Let's begin with an acid. On a helix near the end of this target sits a glutamate, and a nanobody that settles here has to do something about its negative charge. Around it the surface changes character: leucines and a phenylalanine offer greasy patches, and a strand edge brings lysines, a histidine and exposed backbone. The target is the toxin HicA, the toxin half of a bacterial toxin–antitoxin pair, and the chain shown may be one domain of it.

Target, HicA: MPKIPVITPRRLMKILRSLGFQKDHITGSHFVFYHPQTKKRAVVPRHLKDLPKGTLMSILREVGISKEEFGSLL

Starting nanobody: QVQLQESGGGLVQPGGSLRLSCAASGSPFPIFRMGWYRQPPGKQREWVATIYISGITLYADSVKGRFAISRDNAKNTVYLQMNDLKPEDTAVYYCNAQVLFESSWGQGTQVTVSS

Predicted starting complex, target first:
Amino acid sequence: MPKIPVITPRRLMKILRSLGFQKDHITGSHFVFYHPQTKKRAVVPRHLKDLPKGTLMSILREVGISKEEFGSLL
Amino acid sequence: QVQLQESGGGLVQPGGSLRLSCAASGSPFPIFRMGWYRQPPGKQREWVATIYISGITLYADSVKGRFAISRDNAKNTVYLQMNDLKPEDTAVYYCNAQVLFESSWGQGTQVTVSS
């Protein structure tokens, strides 16, 4: 079973951009990303040093990235 | 609702090659992620390779350098070129696609690598 690493919001946003997501706007304490081709959205907290694992897993599930794939994107 | 149809499985000797195909139909949007999983006999399904609409490809360590994933976005079709096949590659191979919030699976195609 692949281990989910501790990562920063900045690192996650870099990965999202590599997959074609663009920063769309800011809502409160979150960045909202949008994928123009597929209409997918991702919401990333702005002001955390490290993403809680539950939050990271929720974001990955929403965008459709499995744990195994995420490990390979790091 | 997206339907996936795999093809290309079969029996091959170690060191041989096979090319799997998976055609997707029924998606009103371009498919963000397409990929392959496999289920070896008596084991859990495991990830093999993924290709994103951006063109990024990812591989499990066990298949890197031997397998190549590609896609034809106009046909919504993903391919898996499997080279230098080994007995441990024996499995049912499943196509998977992610559209919006849903993941769709094909019925599977059997790959058997036997000496």

Residues are counted straight along each chain as shown, so the nanobody numbers follow no antibody scheme. Both the structures and the outcomes here are computed; each outcome is a forecast of how binding shifts, and nobody has measured it. Whether any of these designs truly binds is unknown.

That glutamate is the target's E69. In the starting model the binder's R33, in CDR1, forms a salt bridge with it, while T50 and Y52, both in CDR2, hydrogen-bond to it. Next door, the binder's F32 lies among the target's L19, F21, H35, T38, K40 and V63. Further along CDR2, L58 meets E69, S72 and L73 on the target's helix. CDR3 contributes a backbone hydrogen bond from L100 to the target's K40. With that picture in mind, we change residues and ask what happens.

First, L100→A in CDR3. The parent leucine's listed contact is that backbone hydrogen bond to the target's K40. The variant is level with the parent by the score, so the parent stays. A100 makes the same backbone bond, which probably explains the result: trimming a side chain need not disturb a bond made by the main chain.

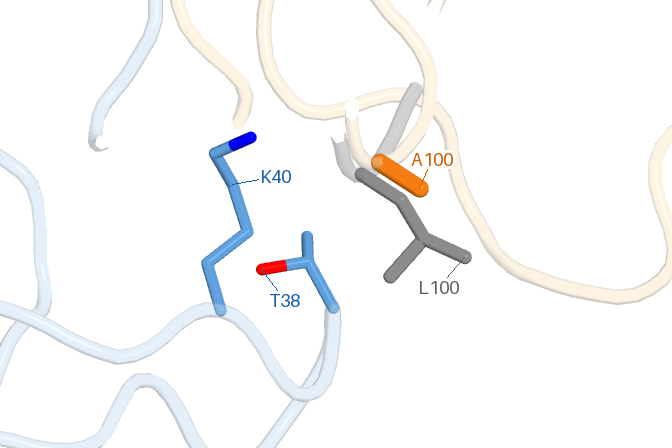
L100→A, with the old side chain in gray, the new one in orange and the target's T38 and K40 in blue. Throughout, dashed lines are the polar contacts of just the one model drawn; only those that persist from model to model count as bonds in the text.

Now to CDR2, and Y52→K. The tyrosine rests against the target's L19 and hydrogen-bonds to E69. A lysine could, on paper, answer that acid with a positive charge. The variant is inferior by the score, and the parent sequence stands. The model finds no placement for K52 that it trusts. The likely cost is the aromatic ring, whose greasy face suits L19 better than a charged chain does.

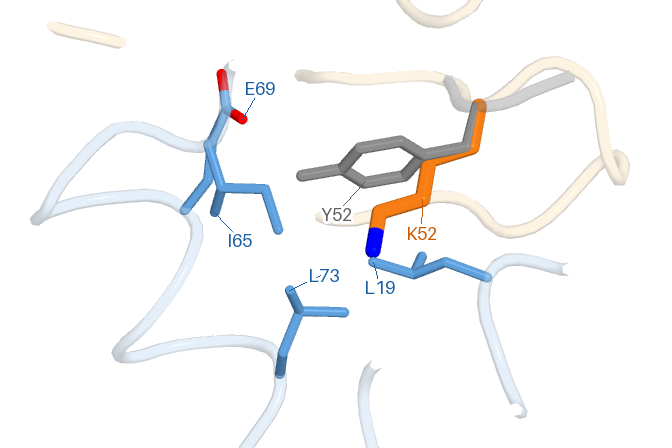
Y52→K, laid onto the earlier design's pose, with the target's L19, I65, E69 and L73.

Two substitutions come together next, F32→E/L100→Y. F32 sits in the greasy pocket described above, and L100 supplies its backbone bond to the target's K40. By the score this variant is inferior, and we keep the parent. Neither new residue gets a dependable position. A charged glutamate among L19, F21 and V63 is a plausible problem, but the pair cannot tell us how much L100→Y adds.

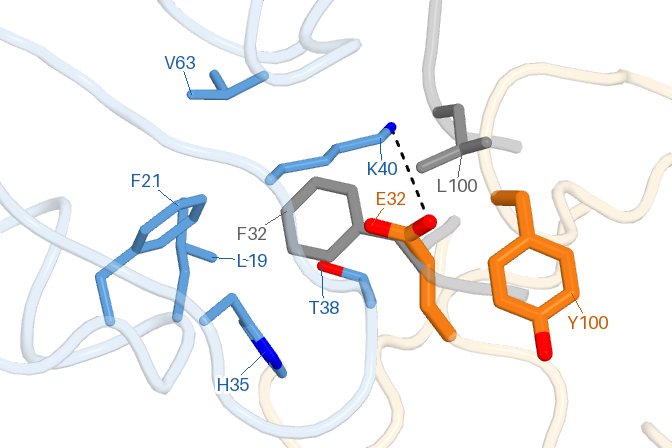
F32→E/L100→Y, with the target's L19, F21, H35, T38, K40 and V63.

What about a larger side chain against the helix? In L58→Y, the parent leucine in CDR2 touches the target's E69, S72 and L73. The variant comes out inferior by the score and is set aside. Y58 has no reliable modelled position, so there are no new contacts to read. Size is the simplest suspicion: tyrosine is bulkier than leucine and may not fit the same space.

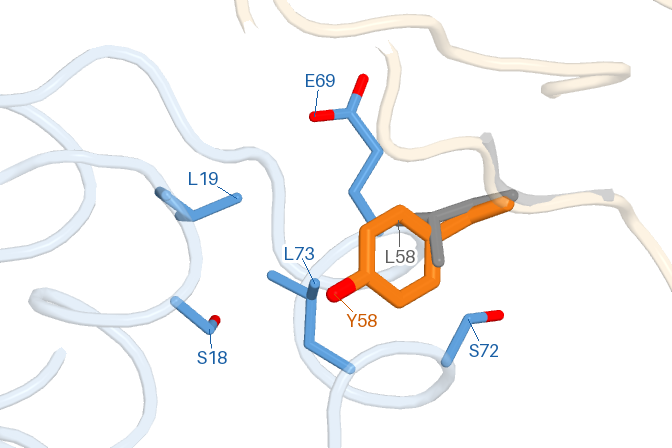
L58→Y, laid onto the earlier design's pose, with the target's S18, L19, E69, S72 and L73.

Back to the acid, with R33→V in CDR1. The arginine forms the salt bridge to the target's E69, and its side chain also hydrogen-bonds to the backbone of G64. The substitution is inferior by the score, leaving the parent in place. V33 is not placed with confidence. Valine has neither charge nor hydrogen-bonding groups in its side chain, so it cannot replace either interaction, and that is probably the loss.

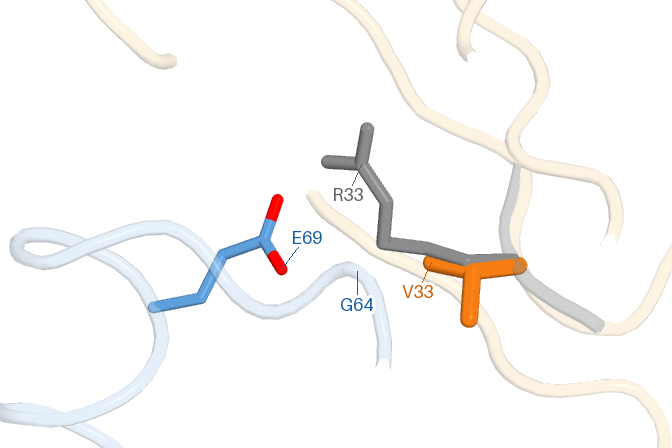
R33→V, laid onto the earlier design's pose, with the target's G64 and E69.

Over at the strand edge we try I53→T in CDR2. The isoleucine lies against the target's Q37 and T38. Here the score sees no real difference, and the parent continues. T53 hydrogen-bonds to the target's H35, and the neighboring S54 gains a side-chain bond to the backbone of S18. Perhaps these polar contacts roughly repay the greasy surface given up.

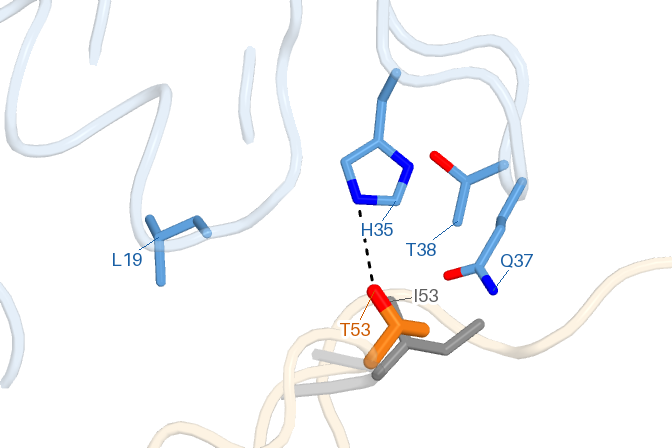
I53→T, with the target's L19, H35, Q37 and T38.

The following variant is P30→G/S54→A. P30, in CDR1, only grazes the target's Q37 and T38, while S54, in CDR2, rests on L19. This one is superior by the score, and both substitutions carry forward. G30 now shares a backbone-to-backbone hydrogen bond with the target's Q37, A54 keeps its contact with L19, and F29 reaches T38. Glycine's small size may let the loop come closer, though the two changes were never separated.

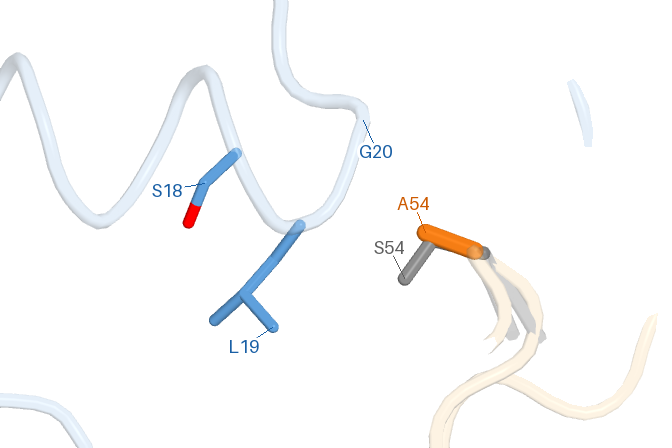
S54→A, with the target's S18, L19 and G20.

On this new parent, consider R33→N/Y52→K. R33 holds its salt bridge to the target's E69; Y52 hydrogen-bonds to the same acid and touches L19 and I65. The variant is far inferior by the score, so the parent remains. Neither replacement has a trustworthy pose. Asparagine is polar but uncharged, so the pairing with E69 is probably weakened, while K52 gives up the ring; the shares cannot be divided.

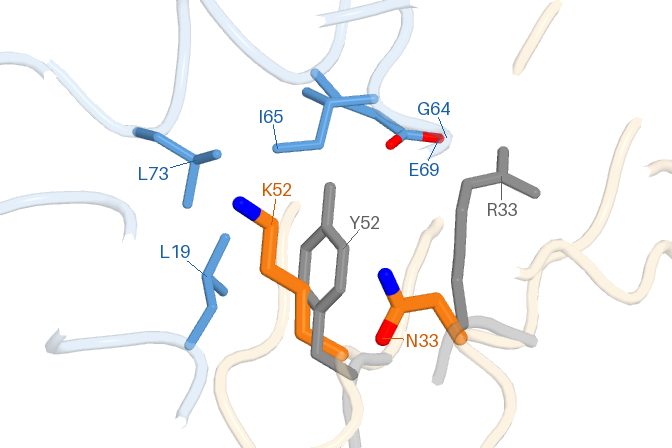
R33→N/Y52→K, laid onto the earlier design's pose, with the target's L19, G64, I65, E69 and L73.

Another pair: F32→N/T50→H. F32 is packed among the target's L19, F21, H35, T38 and K40, and T50, in CDR2, hydrogen-bonds to E69. Again the variant is far inferior by the score, and it goes no further. The model cannot settle either new side chain. Small, polar asparagine is a poor stand-in for a phenylalanine ring, a likely part of the trouble, but histidine at 50 is not tested alone.

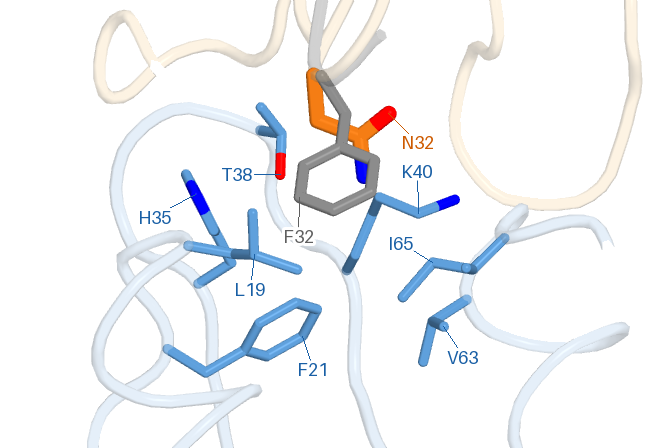
F32→N, laid onto the earlier design's pose, with the target's L19, F21, H35, T38, K40, V63 and I65.

Suppose we keep the charge at 33 and change its carrier: R33→K. In the parent, R33 contacts the target's E69 and forms the salt bridge. This single substitution is far superior by the score and becomes the new parent. K33 keeps the salt bridge and adds a side-chain hydrogen bond to the backbone of G64, while F29 loses its touch on T38. Retained charge helps explain why lysine is accepted. The size of the gain is harder to explain, since arginine made both interactions in the starting model.

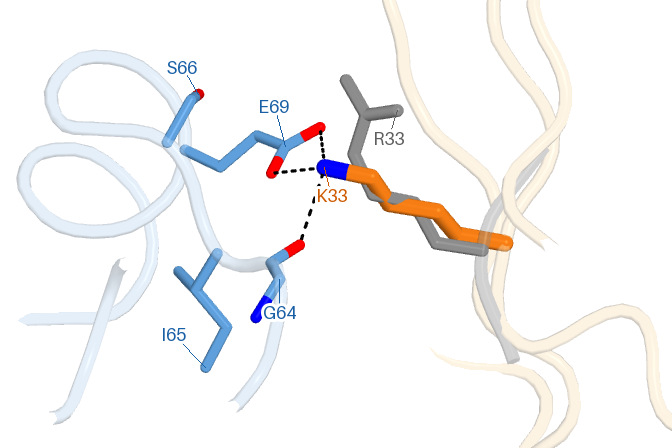
R33→K, with the target's G64, I65, S66 and E69.

Now A54→E/L58→I, both in CDR2. A54 rests on the target's L19, and L58 on E69, S72 and L73. By the score the variant is on a par with the parent, which we retain. E54 touches L19 and G20 and hydrogen-bonds to Q37; I58 repeats leucine's contacts. Meanwhile Y52 picks up L73 but drops its hydrogen bond to E69. Gains and losses may simply cancel.

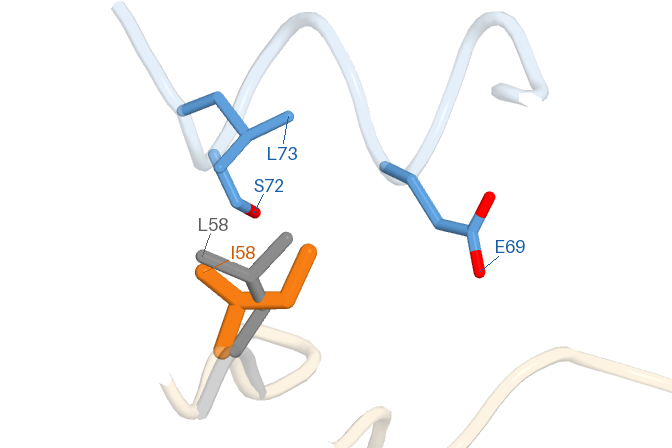
L58→I, with the target's E69, S72 and L73.

Next comes F32→Y/Q98→E. F32 lies against the target's F21, H35, T38, K40 and V63; Q98, in CDR3, hydrogen-bonds to K40 and touches G64. The variant is far inferior by the score, and the parent holds. Neither new residue is confidently placed. Tyrosine's extra hydroxyl may be unwelcome in greasy surroundings. Charge alone doesn't account for the loss, because a glutamate near K40 ought to be attractive, and the pair leaves the blame unassigned.

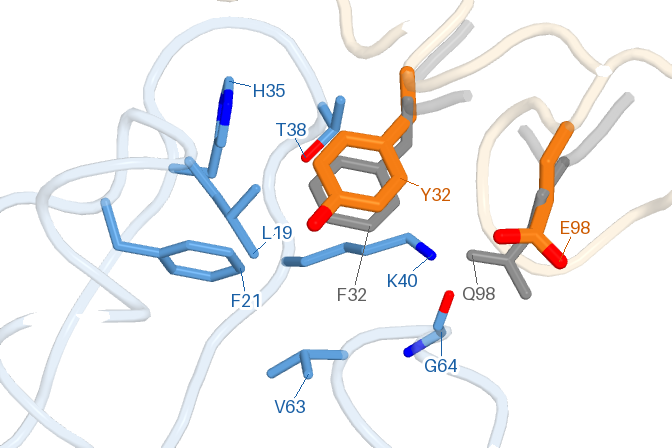
F32→Y/Q98→E, with the target's L19, F21, H35, T38, K40, V63 and G64.

Three at once: F32→H/Y52→G/A54→R. They replace the ring among F21, H35, T38, K40 and V63 of the target, the tyrosine that touches L19 and bonds to E69, and the small alanine on L19. The result is far inferior by the score, and nothing is carried over. No new side chain has a pose worth reading. Losing greasy aromatic surface at 32 and 52 is a reasonable explanation, with R54's contribution unknown.

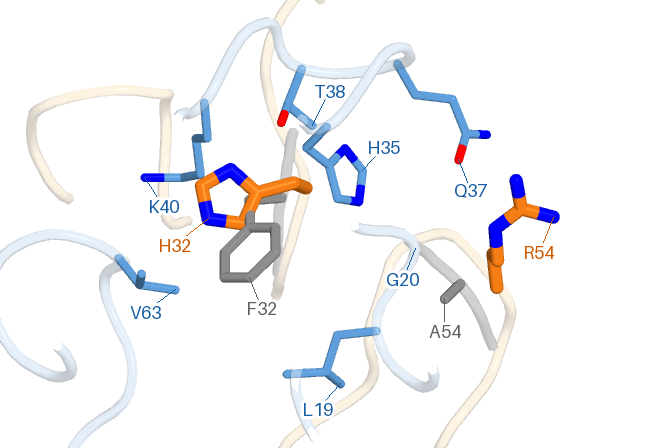
F32→H/A54→R, laid onto the earlier design's pose, with the target's L19, G20, H35, Q37, T38, K40 and V63.

Return to CDR2 with Y52→F/L58→I. Y52 contacts the target's L19 and hydrogen-bonds to E69; L58 covers E69, S72 and L73. The variant is superior by the score, and both substitutions stay. F52 gives up the bond to E69 but touches L19 and L73, while I58 keeps leucine's partners. Elsewhere F32 reaches I65, Y59 makes a backbone bond to S72, and Q98's side chain bonds to the backbone of G64. A ring without a hydroxyl suits the two leucines, a likely factor, though the credit is shared.

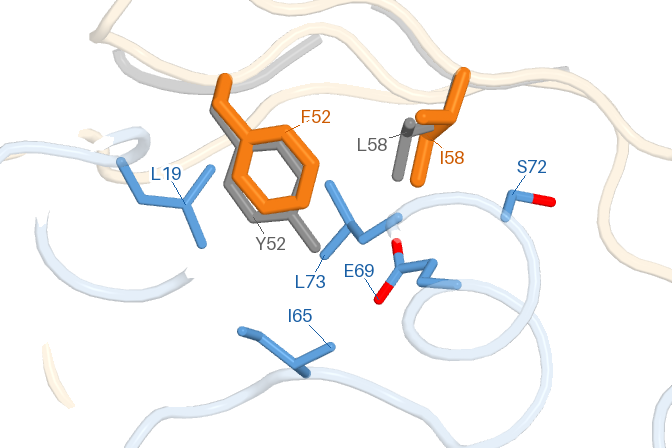
Y52→F/L58→I, with the target's L19, I65, E69, S72 and L73.

Out at the rim, F101→Y in CDR3. F101 makes only slight contact with the target's E62. The score puts the two designs level, so the parent persists. Y101 brushes K40, R41 and E62, all lightly. Such thin contact before and after probably leaves little to win or lose.

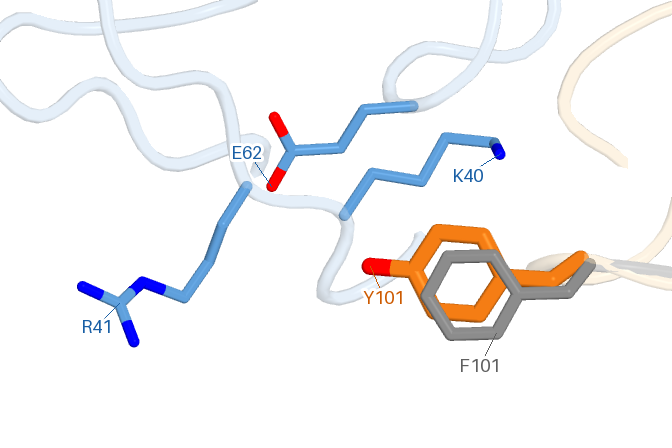
F101→Y, with the target's K40, R41 and E62.

Does position 52 take a positive charge now that it holds phenylalanine? The variant is F52→R, replacing a ring that lies on the target's L19 and L73. It is far inferior by the score, and F52 stays. R52 has no dependable placement. The likely reason is the exchange of a greasy ring for a long charged chain beside two leucines.

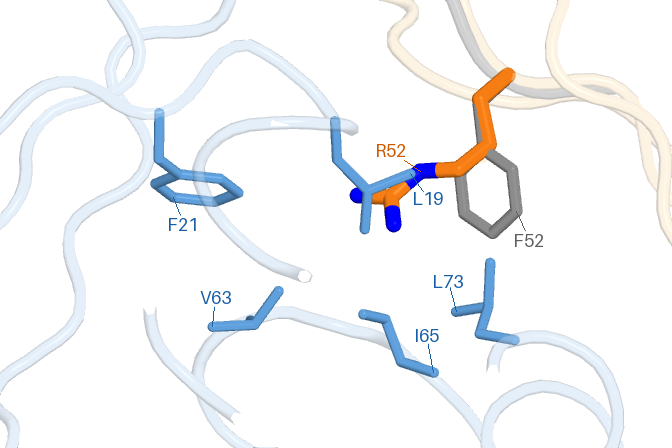
F52→R, laid onto the earlier design's pose, with the target's L19, F21, V63, I65 and L73.

Then a triple, F29→S/I53→V/V99→K. F29, in CDR1, and V99, in CDR3, have no steady contact with the target, while I53 lies on Q37 and T38. The variant is superior by the score, and all three substitutions are kept. S29 still has no steady contact, V53 only skims H35 and Q37, and K99 makes a backbone hydrogen bond to the target's K40. That bond may help, but it belongs to the main chain, so the contacts don't show why lysine's side chain would matter.

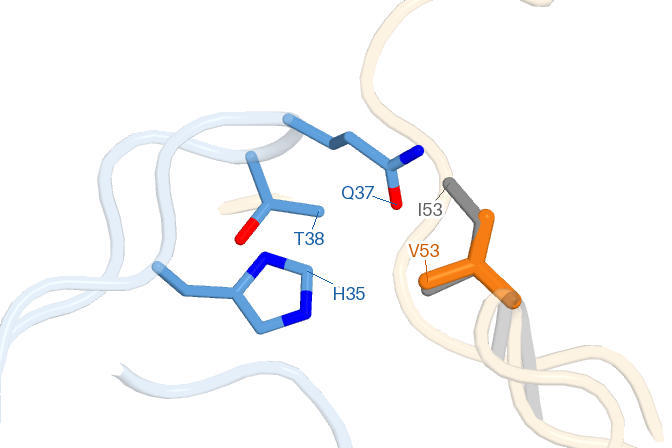
I53→V, with the target's H35, Q37 and T38.

That last variant is the best of the series, far superior to the starting design by the score, with a confidently modelled interface.

Final nanobody: QVQLQESGGGLVQPGGSLRLSCAASGSPSGIFKMGWYRQPPGKQREWVATIFVAGITIYADSVKGRFAISRDNAKNTVYLQMNDLKPEDTAVYYCNAQKLFESSWGQGTQVTVSS

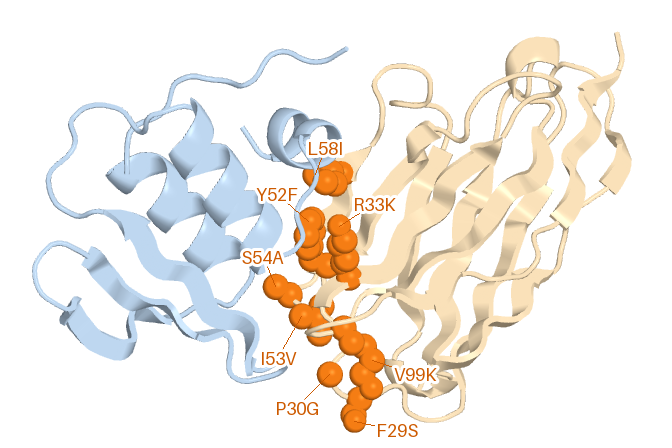
The whole final complex, target in pale blue and binder in pale orange, with side chains that differ from the start as orange spheres.

So what does this patch of HicA want? The predictions favor a positive charge at binder position 33, facing the target's E69. Lysine scores above arginine, valine falls short, and asparagine fails in company with another change. T50 also bonds to E69 in the final model, and its one replacement, histidine, was tested only alongside a change at 32.

At 32, the predictions favor phenylalanine among F21, H35, T38, K40 and V63. Glutamate, asparagine, tyrosine and histidine all appear in losing variants, though always with a partner. At 52, keep an aromatic ring against L19 and L73: lysine and arginine each lose on their own, and phenylalanine does well beside L58→I. At 58, a medium-sized greasy residue, leucine or isoleucine, is favored over tyrosine.

Position 54 sits on L19 and can be small; glutamate is tolerated in one pairing, and arginine is unproven. Positions 53, 100 and 101 look forgiving of the single changes tried, so they are reasonable places to explore. In CDR3, Q98 bonds to K40 and to the backbone of G64 and is worth keeping, while K99 adds a backbone bond to K40. Above all, avoid trading the ring at 52 for charge, or the charge at 33 for a greasy side chain.